Researcher: The target is a MerR family transcriptional regulator from Rhodobacterales.

Target sequence: MSRYYSEEQLINAISRLTRQRLTRYLEHDFITPAHSEHGPRYGMADLTRLELICDLSDQFDLQDDAMGVVLSLIDQLHGVRAELRALMQVIDAQPDPQRRQIIAALKSRLG

Starting nanobody, numbered sequentially: EVQLVESGGGLVQAGGSLRLSCVASGIFLDFIATAWYRQPPGNERDWVATITLLGTYYADSVKGRFTVSRDNAKNTLYLQMNSLEPEDTATYYCWDYFDQIWGQGTLVTVSS

This is the structural model for those sequences.
């Protein structure tokens, strides 16, 4: 159940985001909106990502190359967390004996 | 296993205040980039406020009245809502950017 924003709605929602800033971020692939027949559309994840990009730009004065590295690391973190969440869901779906066995094995390996 | 649970909603008269809580359970949830959204009856979810490690941000309609904060020791995100108006009536959801998960929502009703 997701809300989508047009470019106009997005710029109105994020006061620090100008069209010039958004164009720059798109050119550098810092953000990749979905596409529709009416142009690009931005989801809730895009809104939060843009707020993070504006934060990093304004508070750390990051150059575009450094921003790209930081955003790449954020994307890898997303991926790792998604994979871990999926693994935990599979473990949680196991019957109690198997689930407890898996958790005990994990504790033994991590401990 | 990762869950967000909102609480603190209820009925309040216009001009009143409420504090909403969003408690995280599960692994690796630190509220690094988390937002509040609200869904008025019969409408789409609208953005309310966002907190990142670097700052807080608010929709124009709530700026100056609402404050988002977090207590990572308690895995809890807060939304302090002051000077409530009937148009603030909605189900309020917290949403985490890194896990891309929603809470179940808490209903806020502001009577005139």
């Amino acid at each position: 159940m997701s809300r989508y924003y047009s470019e106009e709605q997005l710029i109105n929602a994020i006061s620090r985001l100008t069209r010039q800033r958004l164009t720059r971020y798109l050119e550098h692939d810092f953000i990749t909106p979905a596409h529709s027949e009416h142009g690009p559309r931005y989801g809730m994840a895009d809104l939060t990502r843009l707020e993070l990009i504006c934060d990093l730009s304004d508070q750390f004065d990051l150059q575009d190359d450094a921003m790209g590295v930081v955003l790449s690391l954020i994307d890898q973190l997303h991926g790792v967390r998604a994979e871990l969440r999926a693994l935990m869901q599979v473990i949680d779906a196991q019957p109690d004996p198997q689930r407890r066995q898996i958790i005990a094995a994990l504790k033994s390996r991590l401990g | 296993e990762v869950q967000l649970v909102e609480s603190g909603g209820g009925l309040v008269q216009a001009g009143g205040s409420l504090r909403l809580s969003c408690v995280a359970s599960g692994i690796f949830l630190d509220f690094i980039a988390t937002a509040w959204y609200r869904q008025p009856p019969g409408n789409e979810r609208d953005w309310v406020a966002t907190i990142t490690l670097l700052g807080t941000y608010y929709a124009d309609s709530v700026k100056g009245r609402f404050t988002v904060s977090r207590d990572n020791a308690k895995n809890t995100l807060y939304l302090q809502m002051n000077s409530l108006e009937p148009e603030d009536t909605a189900t309020y959801y917290c949403w985490d950017y890194f896990d891309q998960i929603w809470g179940q929502g808490t209903l806020v009703t502001v009577s005139s």

Modeller: All structures and binding outcomes here come from computation, not experiment.

Researcher: What does p.Tyr97Leu do? The nanobody's Tyr97, in CDR3, rests against the target's Ala45, Thr48 and Arg49.

Modeller: It ranks lower than the starting design, and no reliable binding arrangement emerges. Leucine is still hydrophobic, but may be unable to cover that patch as a broad, flat ring does.

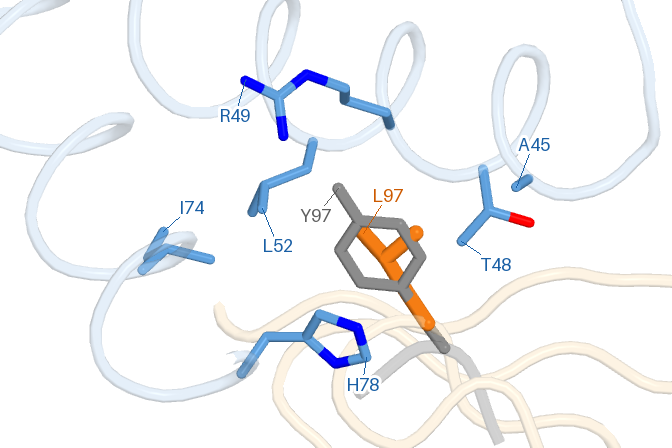
Nanobody swap p.Tyr97Leu, with the old side chain gray, the new one orange and target residues, including Ala45, Thr48 and Arg49, blue. Throughout, dashed lines are the polar contacts of just the one model drawn; the text goes by what most predictions agree on, which may be fewer bonds.

Researcher: And p.Trp95Ile? This CDR3 tryptophan lies against the target's Met44 and Ala45.

Modeller: That variant scores far below the start, with its placement uncertain. Methionine makes a good partner for aromatic rings, and isoleucine probably offers it too little surface.

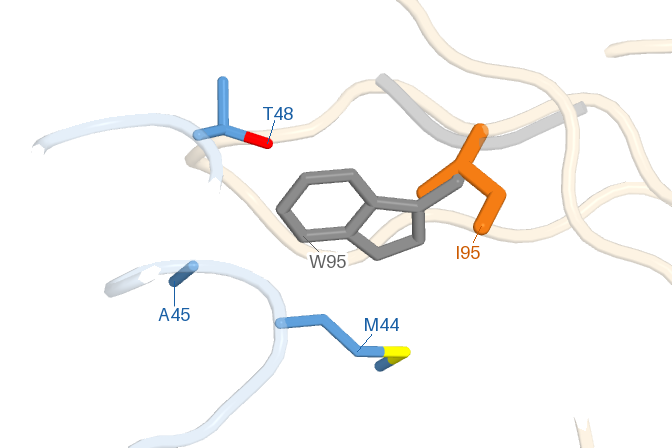
Swap p.Trp95Ile, overlaid on the earlier design's pose, near target Met44, Ala45 and Thr48.

Researcher: Gln100, also in CDR3, only grazes the target's Ala45. How does p.Gln100Tyr fare?

Modeller: It ranks much lower than the start and cannot be positioned with confidence. So light a contact doesn't explain the drop, though a bulky ring might disturb the loop.

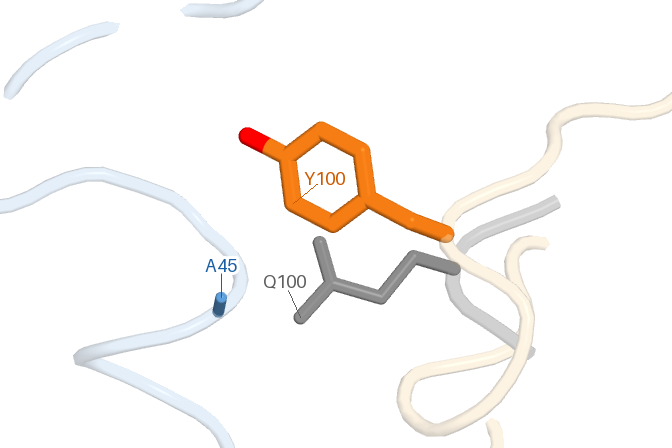
Swap p.Gln100Tyr beside target Ala45.

Researcher: What about p.Trp95Ala, replacing the ring that meets the target's Met44 and Ala45?

Modeller: It scores below the start, again without a dependable model of the complex. Alanine gives up more bulk than isoleucine yet costs less, so size alone is not the explanation. Both results suggest that the tryptophan ring itself matters.

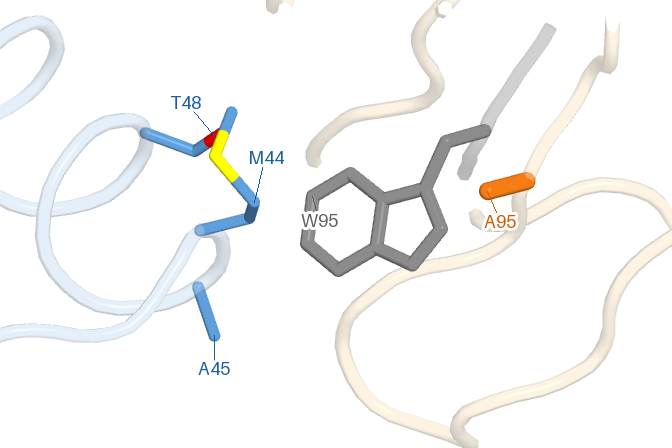
Swap p.Trp95Ala with target Met44, Ala45 and Thr48.

Researcher: How does p.Tyr97Asn do, where tyrosine covers the target's Ala45, Thr48 and Arg49?

Modeller: Far lower than the start is where it ranks, and its contacts are too uncertain to read. A short polar amide presumably cannot replace the ring's packing.

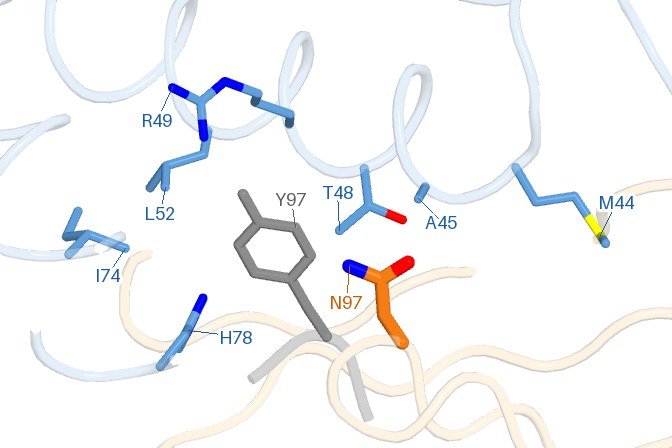
Swap p.Tyr97Asn near target Ala45, Thr48 and Arg49.

Researcher: In CDR2, the nanobody's Thr52 touches the target's Leu52 and hydrogen-bonds to its Asp55. What comes of p.Thr52Lys?

Modeller: The variant scores well below the start, a large drop, and finds no trustworthy placement. Lysine could in principle pair with the target's Glu51 or Asp55, but its long chain may not fit where the compact threonine does.

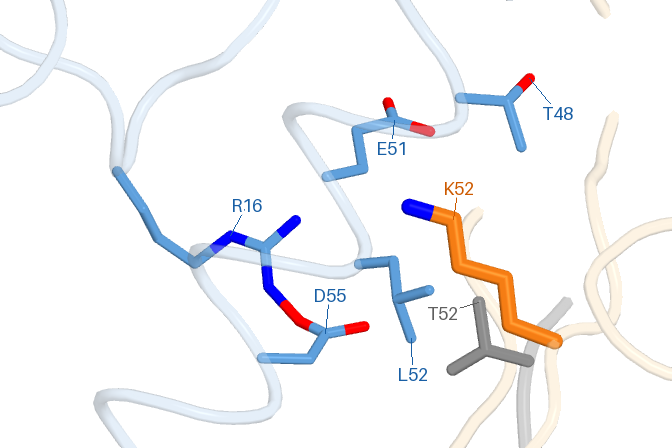
Swap p.Thr52Lys among target Glu51, Leu52 and Asp55.

Researcher: And p.Tyr97Ser, at the position facing the target's Ala45, Thr48 and Arg49?

Modeller: It ranks lower, with the docking again unresolved. Serine has a hydroxyl but neither the reach nor the ring of tyrosine, which are likely what count. The starting sequence remains the best design so far.

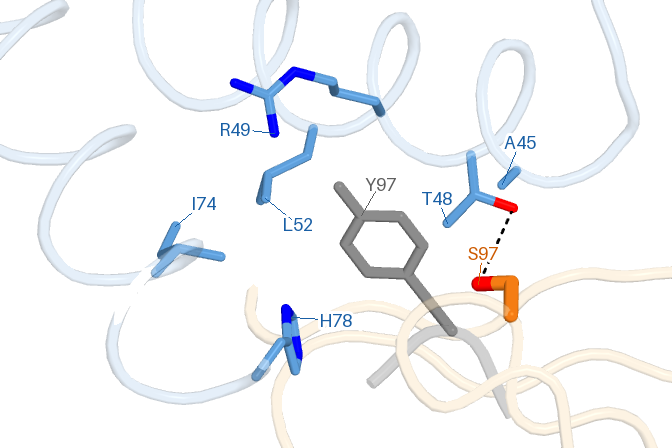
Swap p.Tyr97Ser near target Ala45, Thr48 and Arg49.

Researcher: What happens with p.Leu54Gly? This CDR2 leucine contacts the target's Asp55, Leu56 and Phe60, and its backbone hydrogen-bonds to Gln59.

Modeller: It scores above the start and becomes the best design so far. The glycine backbone hydrogen-bonds to the target's Asp55. The nanobody's Leu53 now meets the target's Phe60, and its Thr52 settles against Glu51 and Asp55, although its Tyr57 loses a hydrogen bond and packing with Asp55. Glycine's flexibility may let the loop sit more snugly on the helix.

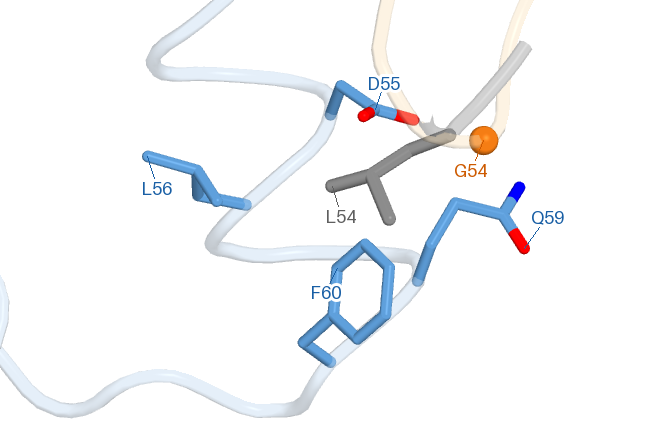
Swap p.Leu54Gly with target Asp55, Leu56, Gln59 and Phe60.

Researcher: With Gly54 in place, what does p.Phe98Leu do? Phe98, in CDR3, touches the target's Ile74 and makes a backbone hydrogen bond to His78.

Modeller: This one ranks higher than the best design so far and is carried forward. Leucine keeps the hydrogen bond and trades the target's Ile74 for Leu77, His78 and Arg81, while the nanobody's Asp99 gains packing against Arg81. A smaller side chain seems to let this part of the loop nestle along the helix.

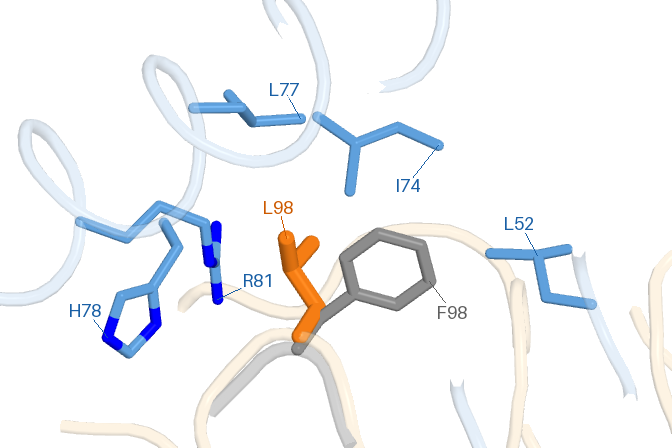
Swap p.Phe98Leu with target Ile74, Leu77, His78 and Arg81.

Researcher: The nanobody's Tyr57, in CDR2, now lies against the target's Ile14 and Glu51 and hydrogen-bonds to the backbone of Glu51 and Asp55. What about p.Tyr57Phe?

Modeller: It scores above the design with Gly54 and Leu98, so Phe57 joins them in the best design so far. The hydroxyl's bonds go, but the ring contacts the target's Ile14, Arg16, Glu51 and Asp55, and the nanobody's Asp99 gains contact with Arg85. Without the hydroxyl, the ring may be freer to lie along those side chains.

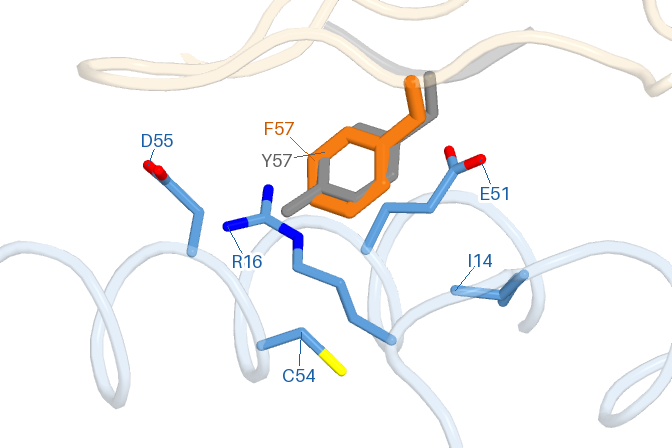
Swap p.Tyr57Phe among target Ile14, Arg16, Glu51 and Asp55.

Researcher: How does p.Thr52His compare? The threonine sits against the target's Leu52 and Asp55, hydrogen-bonding to the latter.

Modeller: It ranks far lower than the best design so far. Histidine is modelled with the same partners and the same hydrogen bond, so the contacts don't account for it. Taken with lysine, it hints that there is little room here.

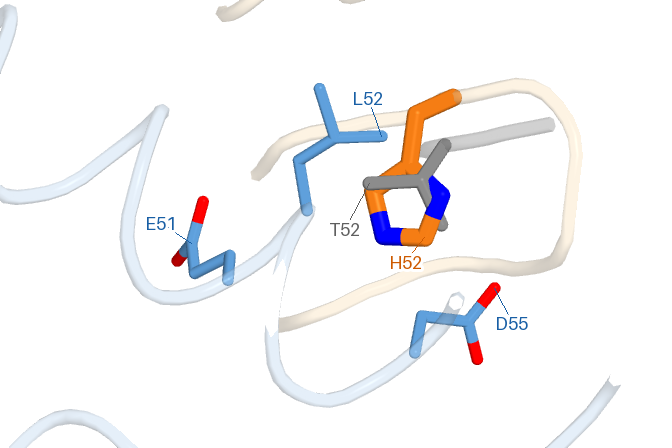
Swap p.Thr52His with target Glu51, Leu52 and Asp55.

Researcher: And p.Phe57Asn, replacing the ring that touches the target's Ile14, Arg16, Glu51 and Asp55?

Modeller: The two designs rank about level, and Phe57 stays. Asparagine keeps packing only with the target's Glu51 but hydrogen-bonds to Asp55, while the nanobody's Gly54 loses its own bond to that aspartate. The new polar contact may offset the losses.

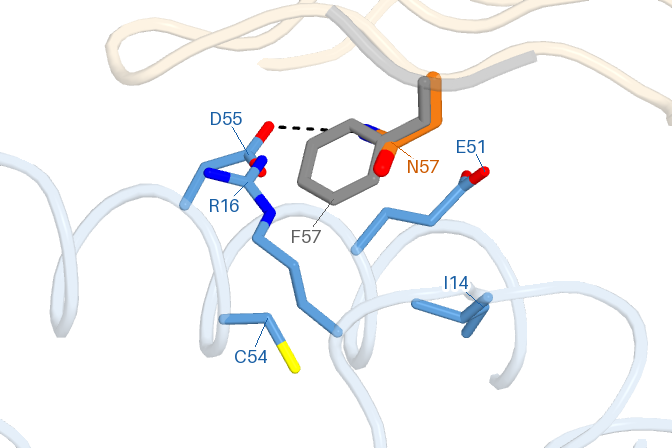
Swap p.Phe57Asn among target Ile14, Arg16, Glu51 and Asp55.

Researcher: Leu98 rests on the target's Leu77, His78 and Arg81, with a backbone bond to His78. What does p.Leu98Ala give?

Modeller: It scores about the same as the best design so far, which keeps Leu98. Alanine still touches the target's His78 and Arg81, but loses Leu77 and the hydrogen bond. The nanobody's CDR1 contacts rearrange: Phe28 takes over Ile27's backbone bond to the target's Arg81, and Leu29 leaves Leu77 and Arg81. Ile27 and the framework's Val2 gain packing on the target's Arg81 and Arg85, respectively. Bulk appears unnecessary at position 98, perhaps because neighbors compensate.

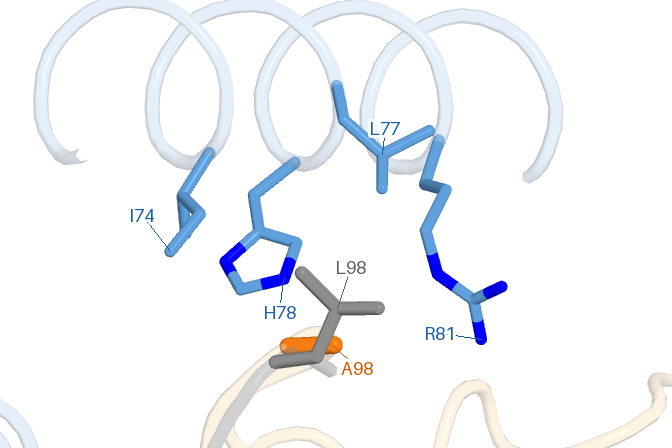
Swap p.Leu98Ala with target Ile74, Leu77, His78 and Arg81.

Researcher: What about p.Tyr97Val? Tyr97 still covers the target's Ala45, Thr48 and Arg49, and now also hydrogen-bonds to Arg49.

Modeller: The variant scores far below the best design so far, with no credible arrangement on the target. Like leucine, asparagine and serine, valine lacks the ring, which points to a need for tyrosine's shape and reach.

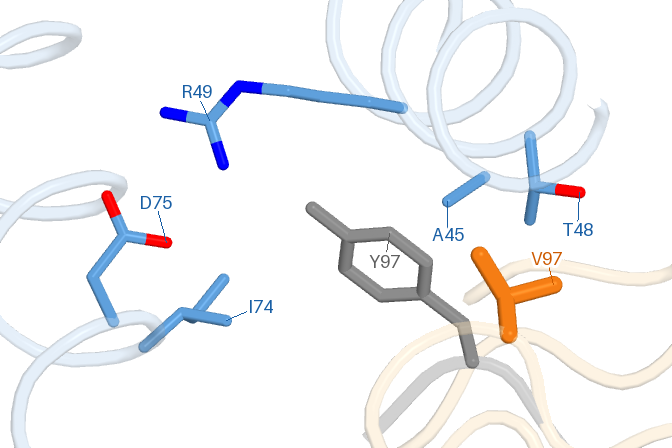
Swap p.Tyr97Val, overlaid on the earlier design's pose, near target Ala45, Thr48 and Arg49.

Researcher: How does p.Phe57Gln fare, at the ring's site among the target's Ile14, Arg16, Glu51 and Asp55?

Modeller: It ranks lower than the best design so far. Glutamine touches only the target's Glu51. It gives up the ring's wider packing without making asparagine's hydrogen bond to Asp55, which plausibly separates the two amides.

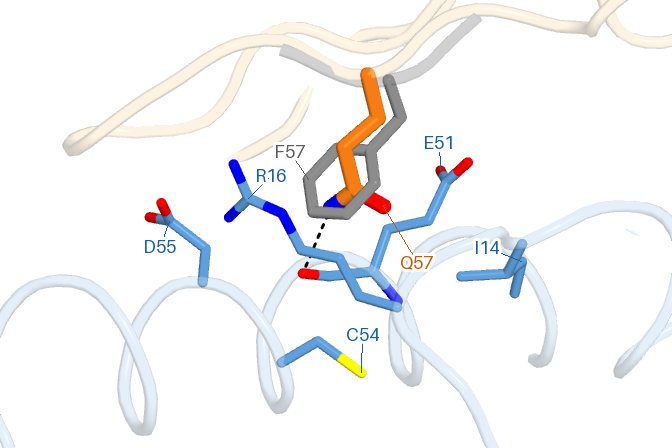
Swap p.Phe57Gln among target Ile14, Arg16, Glu51 and Asp55.

Researcher: The nanobody's Ala33, in CDR1, just brushes the target's Thr48. What does p.Ala33His do?

Modeller: It scores below the best design so far. Histidine reaches the target's Leu52 and Asp55 and hydrogen-bonds to Asp55, but the nanobody shifts. Its Leu29 leaves the target's Leu77, its backbone bond to Arg81 passes from Ile27 to Phe28, and its Val2 and Ile27 meet Arg85. Its Glu1 also moves away from the target's like-charged Asp92. Accommodating the larger side chain may cost more than these gains return.

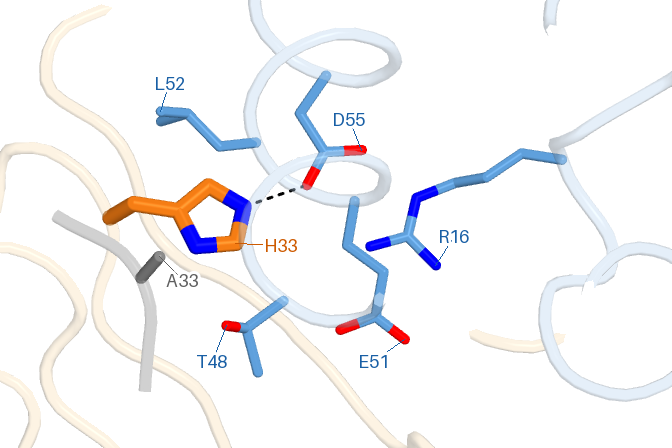
Swap p.Ala33His with target Thr48, Glu51, Leu52 and Asp55.

Researcher: And p.Phe57His, where phenylalanine meets the target's Ile14, Arg16, Glu51 and Asp55?

Modeller: It ranks roughly level with the best design so far, so Phe57 is retained. Histidine contacts the target's Glu51 and Asp55 and hydrogen-bonds to Asp55, while the nanobody's Gly54 loses its bond there. As with asparagine, that side-chain bond may make up for losing Ile14 and Arg16.

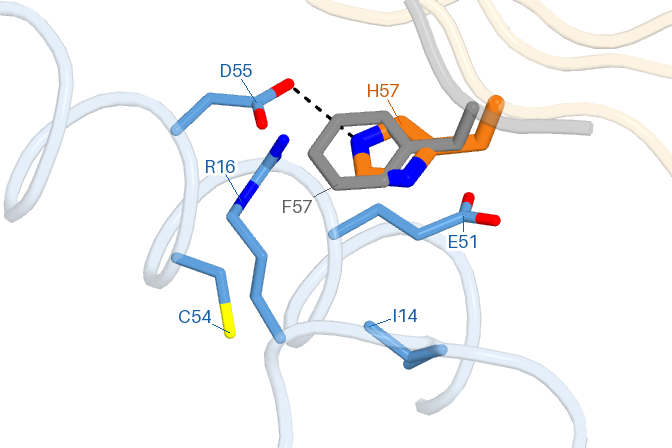
Swap p.Phe57His among target Ile14, Arg16, Glu51 and Asp55.

Researcher: Which design is best overall?

Modeller: The one combining p.Leu54Gly, p.Phe98Leu and p.Tyr57Phe. It ranks far higher than the start, and its interface is predicted with confidence.

Final sequence: EVQLVESGGGLVQAGGSLRLSCVASGIFLDFIATAWYRQPPGNERDWVATITLGGTFYADSVKGRFTVSRDNAKNTLYLQMNSLEPEDTATYYCWDYLDQIWGQGTLVTVSS

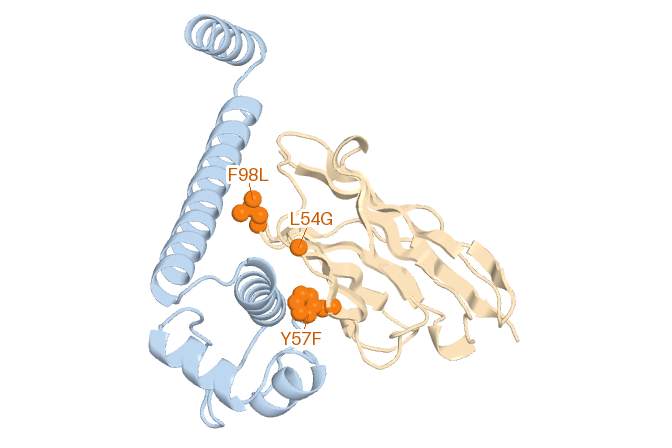
The whole final complex, with the target pale blue, the nanobody pale orange and side chains that differ from the start as orange spheres.

Researcher: What does this target want from a binder?

Modeller: The predictions favor large aromatic side chains over the target's stretch from Met44 to Arg49, supplied by the nanobody's Trp95 and Tyr97. Every replacement tried at either position ranks lower. The framework's Tyr37 and Trp102 also surround the target's Met44, though neither is varied.

Around the target's Glu51 and Asp55, they favor a compact, hydrogen-bonding CDR2, with threonine at 52 and glycine at 54. Position 57 suits phenylalanine for its broad packing, while asparagine or histidine bonded to Asp55 does about as well. Tyrosine and glutamine do less well.

Along the target's helix from Leu77 to Arg85, leucine at the nanobody's position 98 is preferred to phenylalanine, and alanine is comparable. The neighboring Asp99, also unvaried, forms modelled salt bridges with the target's Arg81 and Arg85.

The predictions argue against removing the rings at nanobody positions 95 and 97, and against adding bulk at 33, 52 or 100, even when the larger residue makes a hydrogen bond.